Student: One leucine on a strand of the target, an oxidoreductase from Rhodococcus jostii RHA1, meets our 65-residue minibinder through both packing and a backbone hydrogen bond.

The target is: MRLRVTQLRLEADAVISVELRSPTGDRLPDWSAGAHIPVTLPSGTVRQYSLCGSPGDPHSYTIAVLKVDDGRGGSREVHDRIRLGDVLEVGEPRNDFALVDAPRYLLLAGGIGITPILAMVEELRSRPQPPAVTLLYGGRSRTAMAFTDRLAGLDAVALHPQDEVGLPDLEGAFAESPAGTAVYCCGPPAMLSAVREIAARYPDLPLHIEQFTAATPAATAAAEDGAFEVELARTGVTVTVPADQSVLDAVLAVAPDTPFSCTSGFCGTCETKVLSGRVDHRDDLLSDDERRANASMMICVSRAERGAKLTLDL

The starting binder is: NDDLEVETEVEKLDDKFYEITVTAYYRGGRFEGEGYYAEDFVQVLTVDLKDKKLTLTLEFLPLNN

Folding the sequences together gives this model.
Amino acid sequence: MRLRVTQLRLEADAVISVELRSPTGDRLPDWSAGAHIPVTLPSGTVRQYSLCGSPGDPHSYTIAVLKVDDGRGGSREVHDRIRLGDVLEVGEPRNDFALVDAPRYLLLAGGIGITPILAMVEELRSRPQPPAVTLLYGGRSRTAMAFTDRLAGLDAVALHPQDEVGLPDLEGAFAESPAGTAVYCCGPPAMLSAVREIAARYPDLPLHIEQFTAATPAATAAAEDGAFEVELARTGVTVTVPADQSVLDAVLAVAPDTPFSCTSGFCGTCETKVLSGRVDHRDDLLSDDERRANASMMICVSRAERGAKLTLDL
Amino acid sequence: NDDLEVETEVEKLDDKFYEITVTAYYRGGRFEGEGYYAEDFVQVLTVDLKDKKLTLTLEFLPLNN
Repeated sequence: MRLRVTQLRLEADAVISVELRSPTGDRLPDWSAGAHIPVTLPSGTVRQYSLCGSPGDPHSYTIAVLKVDDGRGGSREVHDRIRLGDVLEVGEPRNDFALVDAPRYLLLAGGIGITPILAMVEELRSRPQPPAVTLLYGGRSRTAMAFTDRLAGLDAVALHPQDEVGLPDLEGAFAESPAGTAVYCCGPPAMLSAVREIAARYPDLPLHIEQFTAATPAATAAAEDGAFEVELARTGVTVTVPADQSVLDAVLAVAPDTPFSCTSGFCGTCETKVLSGRVDHRDDLLSDDERRANASMMICVSRAERGAKLTLDL
Repeated sequence: NDDLEVETEVEKLDDKFYEITVTAYYRGGRFEGEGYYAEDFVQVLTVDLKDKKLTLTLEFLPLNN
């Protein structure tokens, strides 16, 4: 769908919000807290952004973008090239981080990870019988923490600007939570790793995590991934895919005409037929049945299962 | 710093239409919007600075309904 940029706002140091509306004033597809939308940037690059506006507003989507100077350029592109009045191609909302029913909620946000968490806070508060909610929100500094004005006056919100008060006490928050508290975390990879370790000691507290990096930062991949071999059946060569490199990157070195677009696993342009080998699917496009069939993969993000070799129709 | 700089450029497209470009610089960021003025409508570009948060908003306001 094509949406117009109707507001740009500086939310914090290096963070802008972008409001999107129908150019014709139409209602937008409904969404729930934890949803994200694919946005096609001016370069043609597609990025996923969590919706952080009001779920009850049927006429607007809001996203927030942290500028990362050493990144792949997508966040810089939003900050430098998106203009008020621009029309962007936007996909429909998808929710891979949905709220479940629970008696209590512990919400953990780090940096730009506040975006889906903020929508959760607003949804939970709007319920006829609002559940108990605790939020720990950490950021580099107070001026770098977006949306603190929307959190003002709320009970059980703890702001942790790291330069003033250090890191939030994540283990303490788990230890103080009654059994059955649903835990939601979105933040930097280091925060997610810490939360996973803590949660293993608190099995009575169901953990829900959102990772923004479905397009695979090399550092996260290196922690869990290994190198593997890929046979390119039509090209007639076998390449090694290092732990810190995508299948697409390794394939482009020997088959430069290989199609790709988003590099984030949701557009389908890099979809490649799998002739043999088990795939660790990391895309946001295939259904569960299609992943089980193992007939194709998004080579920009998906890898071999540990110990497997792949044969691709390339 | 907290210094706000706003530049406005106006281009006449024909006798009834103008293009207005607003560029705002604040805290190392660049924010730009384009609006149009005509006899029967205007697109209003608002530049607002409140509590060190720069906001640019686009609205459509009909003039001669």

Tutor: That is the target's Leu84, which pairs with the binder's third strand. The binder's fifth strand pairs with target Thr6, Leu8 and Leu10. All structures and binding changes here are computed, and none is confirmed by measurement.

Student: Is the binder predicted to be better with Gly29 to Tyr?

Tutor: Yes, far better, and this becomes the best design so far. The glycine, on the third strand, has no steady target contact. Tyrosine lays its ring against target Leu10 and Ala14 and hydrogen bonds to the Ala14 backbone, while binder Phe31 gains contact with target Leu8 and Arg9. Covering this largely nonpolar patch probably helps.

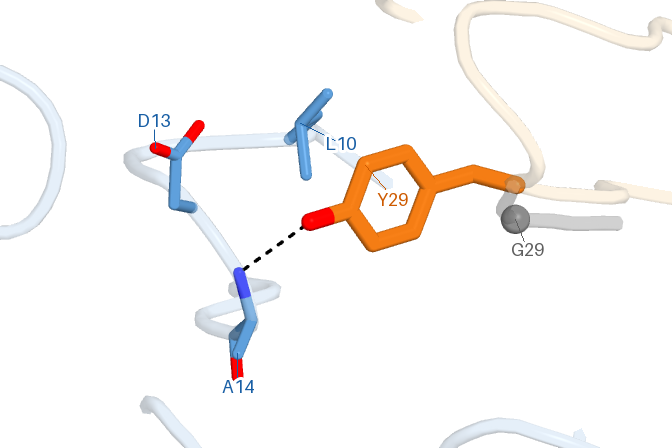
Gly29 to Tyr, with the old residue gray, the new one orange, and target Leu10, Asp13 and Ala14 blue. These views use one predicted model apiece and draw its polar contacts as dashes; the discussion ignores those that don't recur across predictions.

Student: Suppose we change Leu58 to Trp. Is that an upgrade?

Tutor: No, a large predicted downgrade. On the fifth strand, Leu58 pairs with target Thr6 and rests against target Leu84. The variant cannot be placed reliably, so crowding by the bigger ring is only a guess.

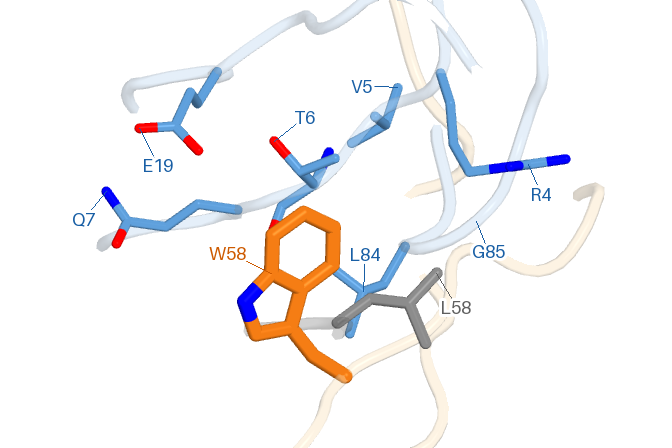
Leu58 to Trp, overlaid on the earlier pose, near target Arg4, Thr6 and Leu84.

Student: Does Tyr29 to Phe leave binding intact?

Tutor: No, predicted binding suffers badly. The ring still meets target Leu10 and Ala14, but the hydrogen bond goes with the hydroxyl, and binder Phe31 loses target Arg9 and Leu10. Either loss may contribute.

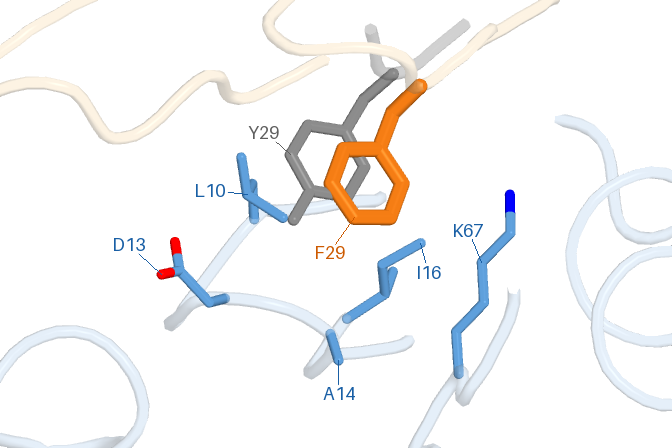
Tyr29 to Phe beside target Leu10, Ala14 and Ile16.

Student: Do Tyr29 to Ala and Lys53 to Gln together make a better binder?

Tutor: No, it is predicted to be comparable, and neither is kept. Ala29 retains only target Leu10. On the fifth strand, Gln53 gives up a salt bridge to target Asp149 but removes a positive charge near target Arg9. That relief might offset the losses, though the contacts don't settle why this pair fares so differently from Phe29.

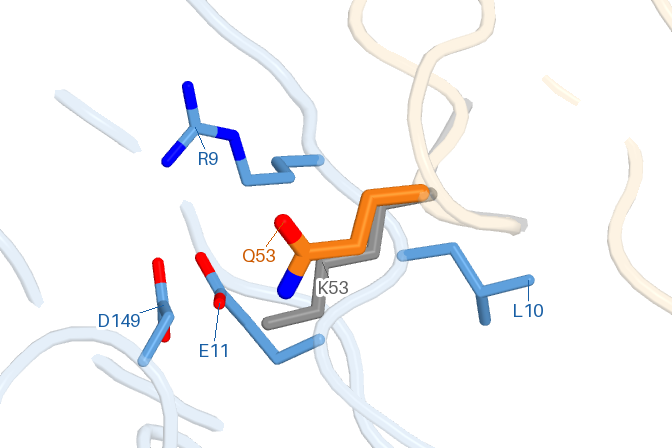
Lys53 to Gln near target Arg9, Glu11 and Asp149.

Student: Would Arg27 to Tyr be an upgrade?

Tutor: No, a predicted downgrade. This loop arginine forms a salt bridge with target Asp13, whereas the uncharged tyrosine finds no lasting partner. Binder Tyr29 also stops packing against target Ala14. The charge pair may steady this end of the interface.

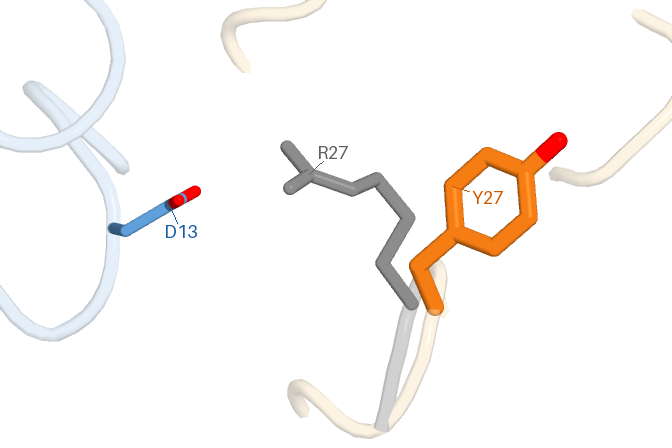
Arg27 to Tyr with target Asp13.

Student: Does binding survive Phe31 to Val?

Tutor: No, it is predicted to be severely impaired. From the third strand, Phe31 spans target Leu8, Arg9, Leu10 and Ile16. With valine no dependable complex emerges, presumably because it is too short to cover that patch.

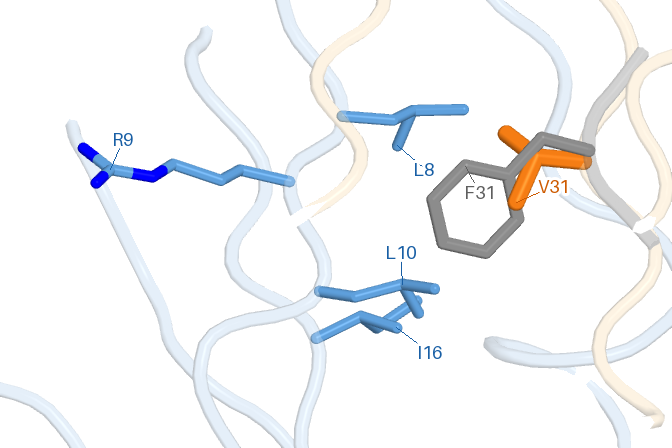
Phe31 to Val beside target Leu8, Arg9, Leu10 and Ile16.

Student: Is the Glu34 to Val variant predicted to bind better?

Tutor: Yes, and it is carried forward. This third-strand position trades a salt bridge with target Arg83 for packing against it, keeping its backbone bond to target Leu84. Valine's preference for strands may outweigh the lost charge pair.

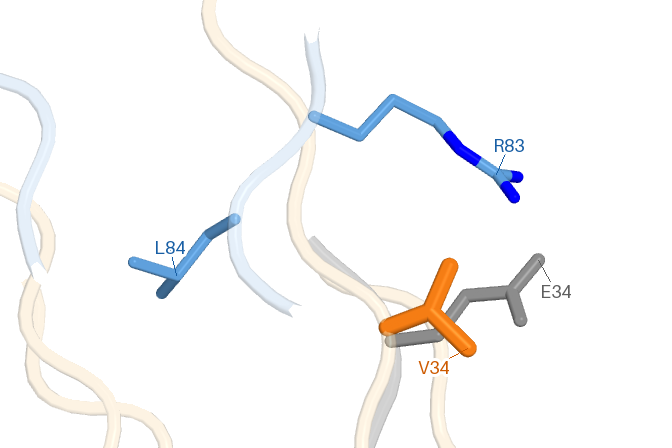
Glu34 to Val beside target Arg83 and Leu84.

Student: Suppose a round combines Asp14 to Ala with Leu45 to Ile. An upgrade?

Tutor: Yes, a predicted upgrade, and both join the best design so far. Binder position 14, on the first strand, has no steady target contact either way. Position 45, on the fourth, touches target Leu84 before and after. The contacts don't explain the gain, and neither substitution can take sole credit.

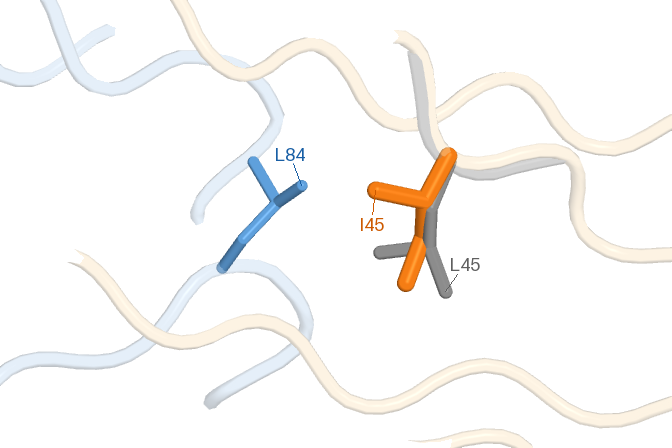
Leu45 to Ile with target Leu84.

Student: Do Thr55 to Gln and Leu58 to Tyr leave binding intact?

Tutor: No, modelled binding falls sharply. On the fifth strand, Gln55 still meets target Gln7 and Arg9 but lacks threonine's hydrogen bond to Arg9, and binder Lys53 now sits near that like charge. Tyr58 adds contacts with target Arg4 and Gly85. As with tryptophan, a large ring may not suit position 58, but either substitution could be responsible.

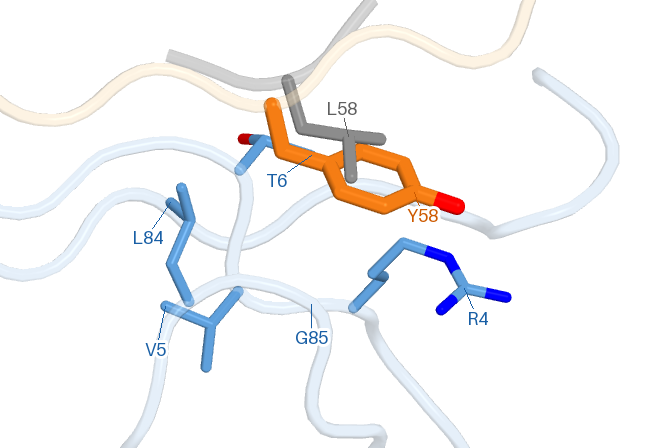
Leu58 to Tyr near target Arg4, Thr6, Leu84 and Gly85.

Student: Is the binder better with Glu32 to Asp and Val34 to Met?

Tutor: No, it is predicted to be far worse. Both original residues bond to the backbone of target Leu84, and Glu32 now forms a salt bridge with target Arg83. The variant has no trustworthy placement. Aspartate's shorter reach or the loss of strand-favoring valine could disturb this pairing.

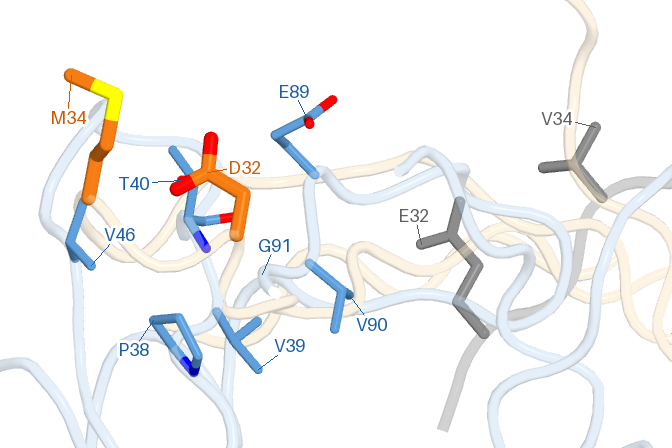
Glu32 to Asp and Val34 to Met, overlaid on the earlier pose, with target Pro38, Val39 and Glu89.

Student: Would swapping Phe60 to Glu be an upgrade?

Tutor: No, the prediction is more of a wash, so Phe60 stays. It sits on the fifth strand without a steady target partner. Glutamate adds a salt bridge to target Arg4, and binder Val34 picks up packing with target Arg83. The cost of pulling charges away from water may cancel the benefit.

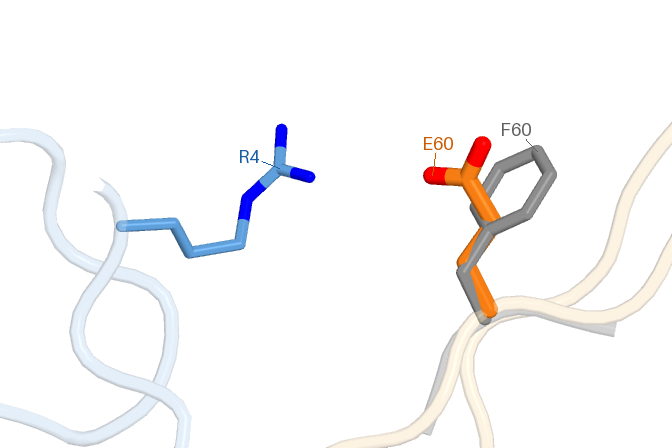
Phe60 to Glu with target Arg4.

Student: Does binding hold up under Phe31 to Gln plus Gly33 to Phe?

Tutor: No, it is predicted to weaken greatly. No reliable bound structure is found. Polar glutamine replaces the ring covering the target's nonpolar patch, while a bulky ring replaces a third-strand glycine that only grazes target Leu84. Either could do the damage.

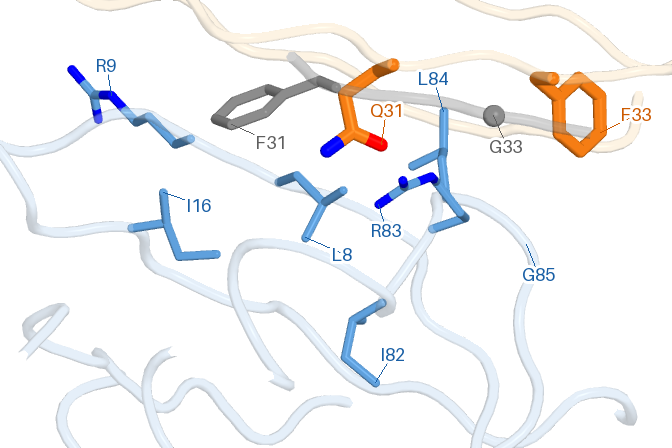
Phe31 to Gln and Gly33 to Phe near target Leu8, Ile16, Arg83 and Leu84.

Student: Do Gln43 to Glu and Leu54 to Trp give a better binder?

Tutor: No, a far worse one in the predictions. On the fourth strand, Glu43 turns a glancing contact with target Arg4 into a salt bridge, and binder Val34 and Tyr36 also reach that arginine. On the fifth, Trp54 keeps its backbone bond and spreads over target Leu8, Arg9, Leu10 and Ile16. However, binder Tyr26 loses target Leu10, and binder Tyr29 loses target Ala14. Tryptophan may be crowding the patch Phe31 already covers, though its effect isn't isolated.

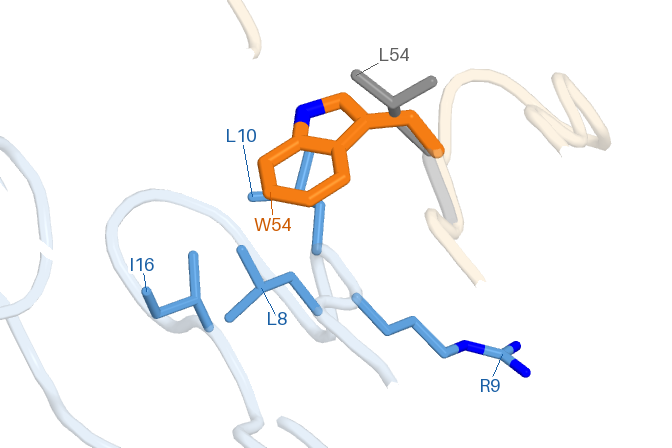
Leu54 to Trp beside target Leu8, Arg9, Leu10 and Ile16.

Student: Suppose we change only Gly33 to Val. Is that an upgrade?

Tutor: No, a steep predicted downgrade. Gly33 lies between the two binder residues bonded to the backbone of target Leu84, and valine leaves no credible bound arrangement. There may be little room for a side chain here.

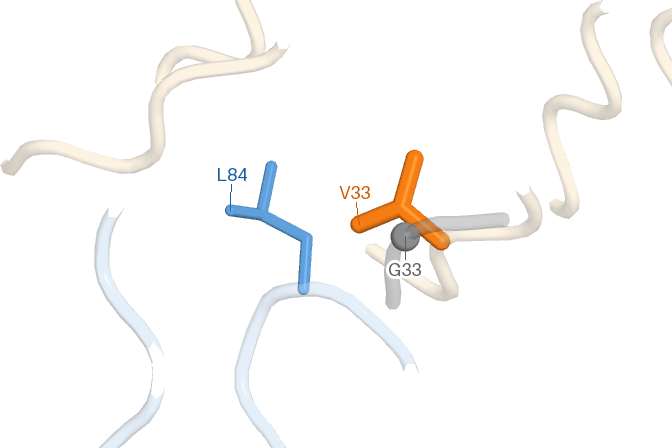
Gly33 to Val with target Leu84.

Student: Do Gly33 to Ser and Lys53 to Tyr preserve binding?

Tutor: No, they are expected to impair it. Ser33 presses against target Leu84, and Tyr53 lies against target Arg9 and Asp149 without lysine's salt bridge. Binder Glu32 also loses its bridge to target Arg83, and binder Phe31 its contact with target Arg9. The lost charge pairs may matter, but the substitutions cannot be judged separately.

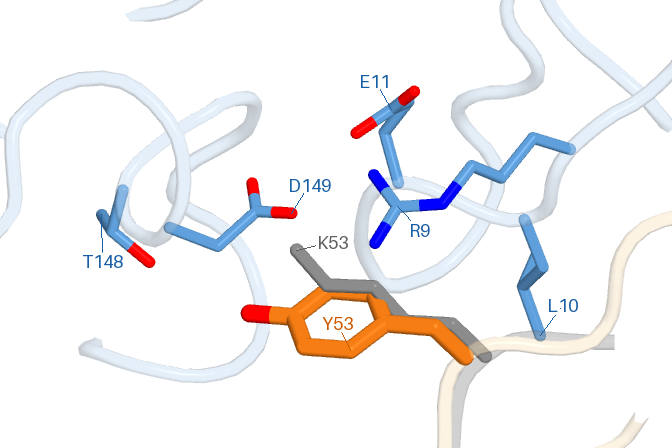
Lys53 to Tyr near target Arg9, Glu11 and Asp149.

Student: Is a variant with Glu32 to Trp and Val34 to Asn predicted to bind better?

Tutor: No, far worse. Its position on the target is too uncertain to give contacts. Tryptophan cannot replace the salt bridge to target Arg83, and asparagine favors strands less than valine, so either might unsettle the pairing with target Leu84.

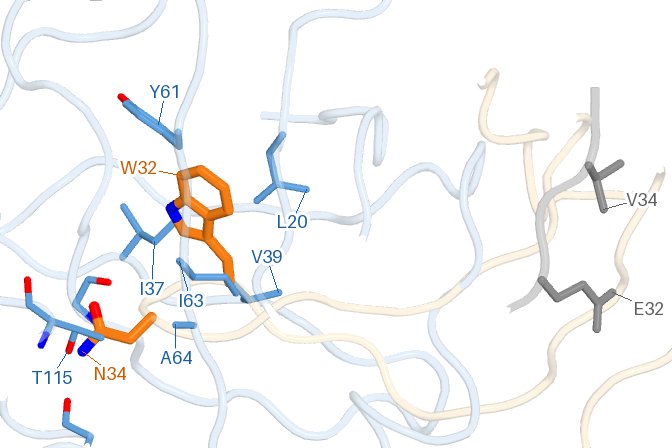
Glu32 to Trp and Val34 to Asn, overlaid on the earlier pose, with target Ile37, Val39 and Tyr61.

Student: Which design is best overall?

Tutor: The one carrying Asp14 to Ala, Gly29 to Tyr, Glu34 to Val and Leu45 to Ile. It is predicted to bind far better than the start, with a confidently modelled interface.

Its sequence is: NDDLEVETEVEKLADKFYEITVTAYYRGYRFEGVGYYAEDFVQVITVDLKDKKLTLTLEFLPLNN

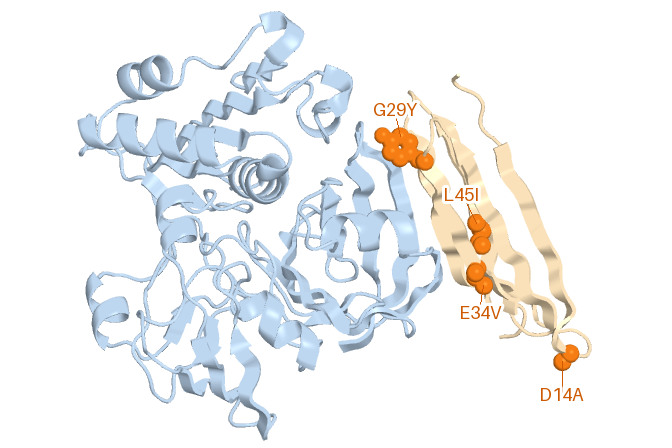
The final complex, with the target pale blue, the binder pale orange, and side chains that differ from the start as orange spheres.

Student: So what does this target want from a binder?

Tutor: The predictions favor two stretches of backbone pairing: binder positions 54, 56 and 58 along target Leu10, Leu8 and Thr6, and binder positions 32 and 34 against target Leu84. Over the nonpolar patch around target Leu10 they favor Phe31, with tyrosine rather than glycine or phenylalanine at 29, although alanine there is comparable when paired with Gln53. Around target Leu84, the best design has tiny Gly33 and aliphatic Val34, Ile45 and Leu58. It also keeps Arg27, Glu32 and Lys53, whose charges complement target Asp13, Arg83 and Asp149.

The predictions argue against shrinking binder position 31, enlarging 33, or putting large rings at 58 and possibly 54. Extra contacts or salt bridges do not by themselves ensure better predicted binding.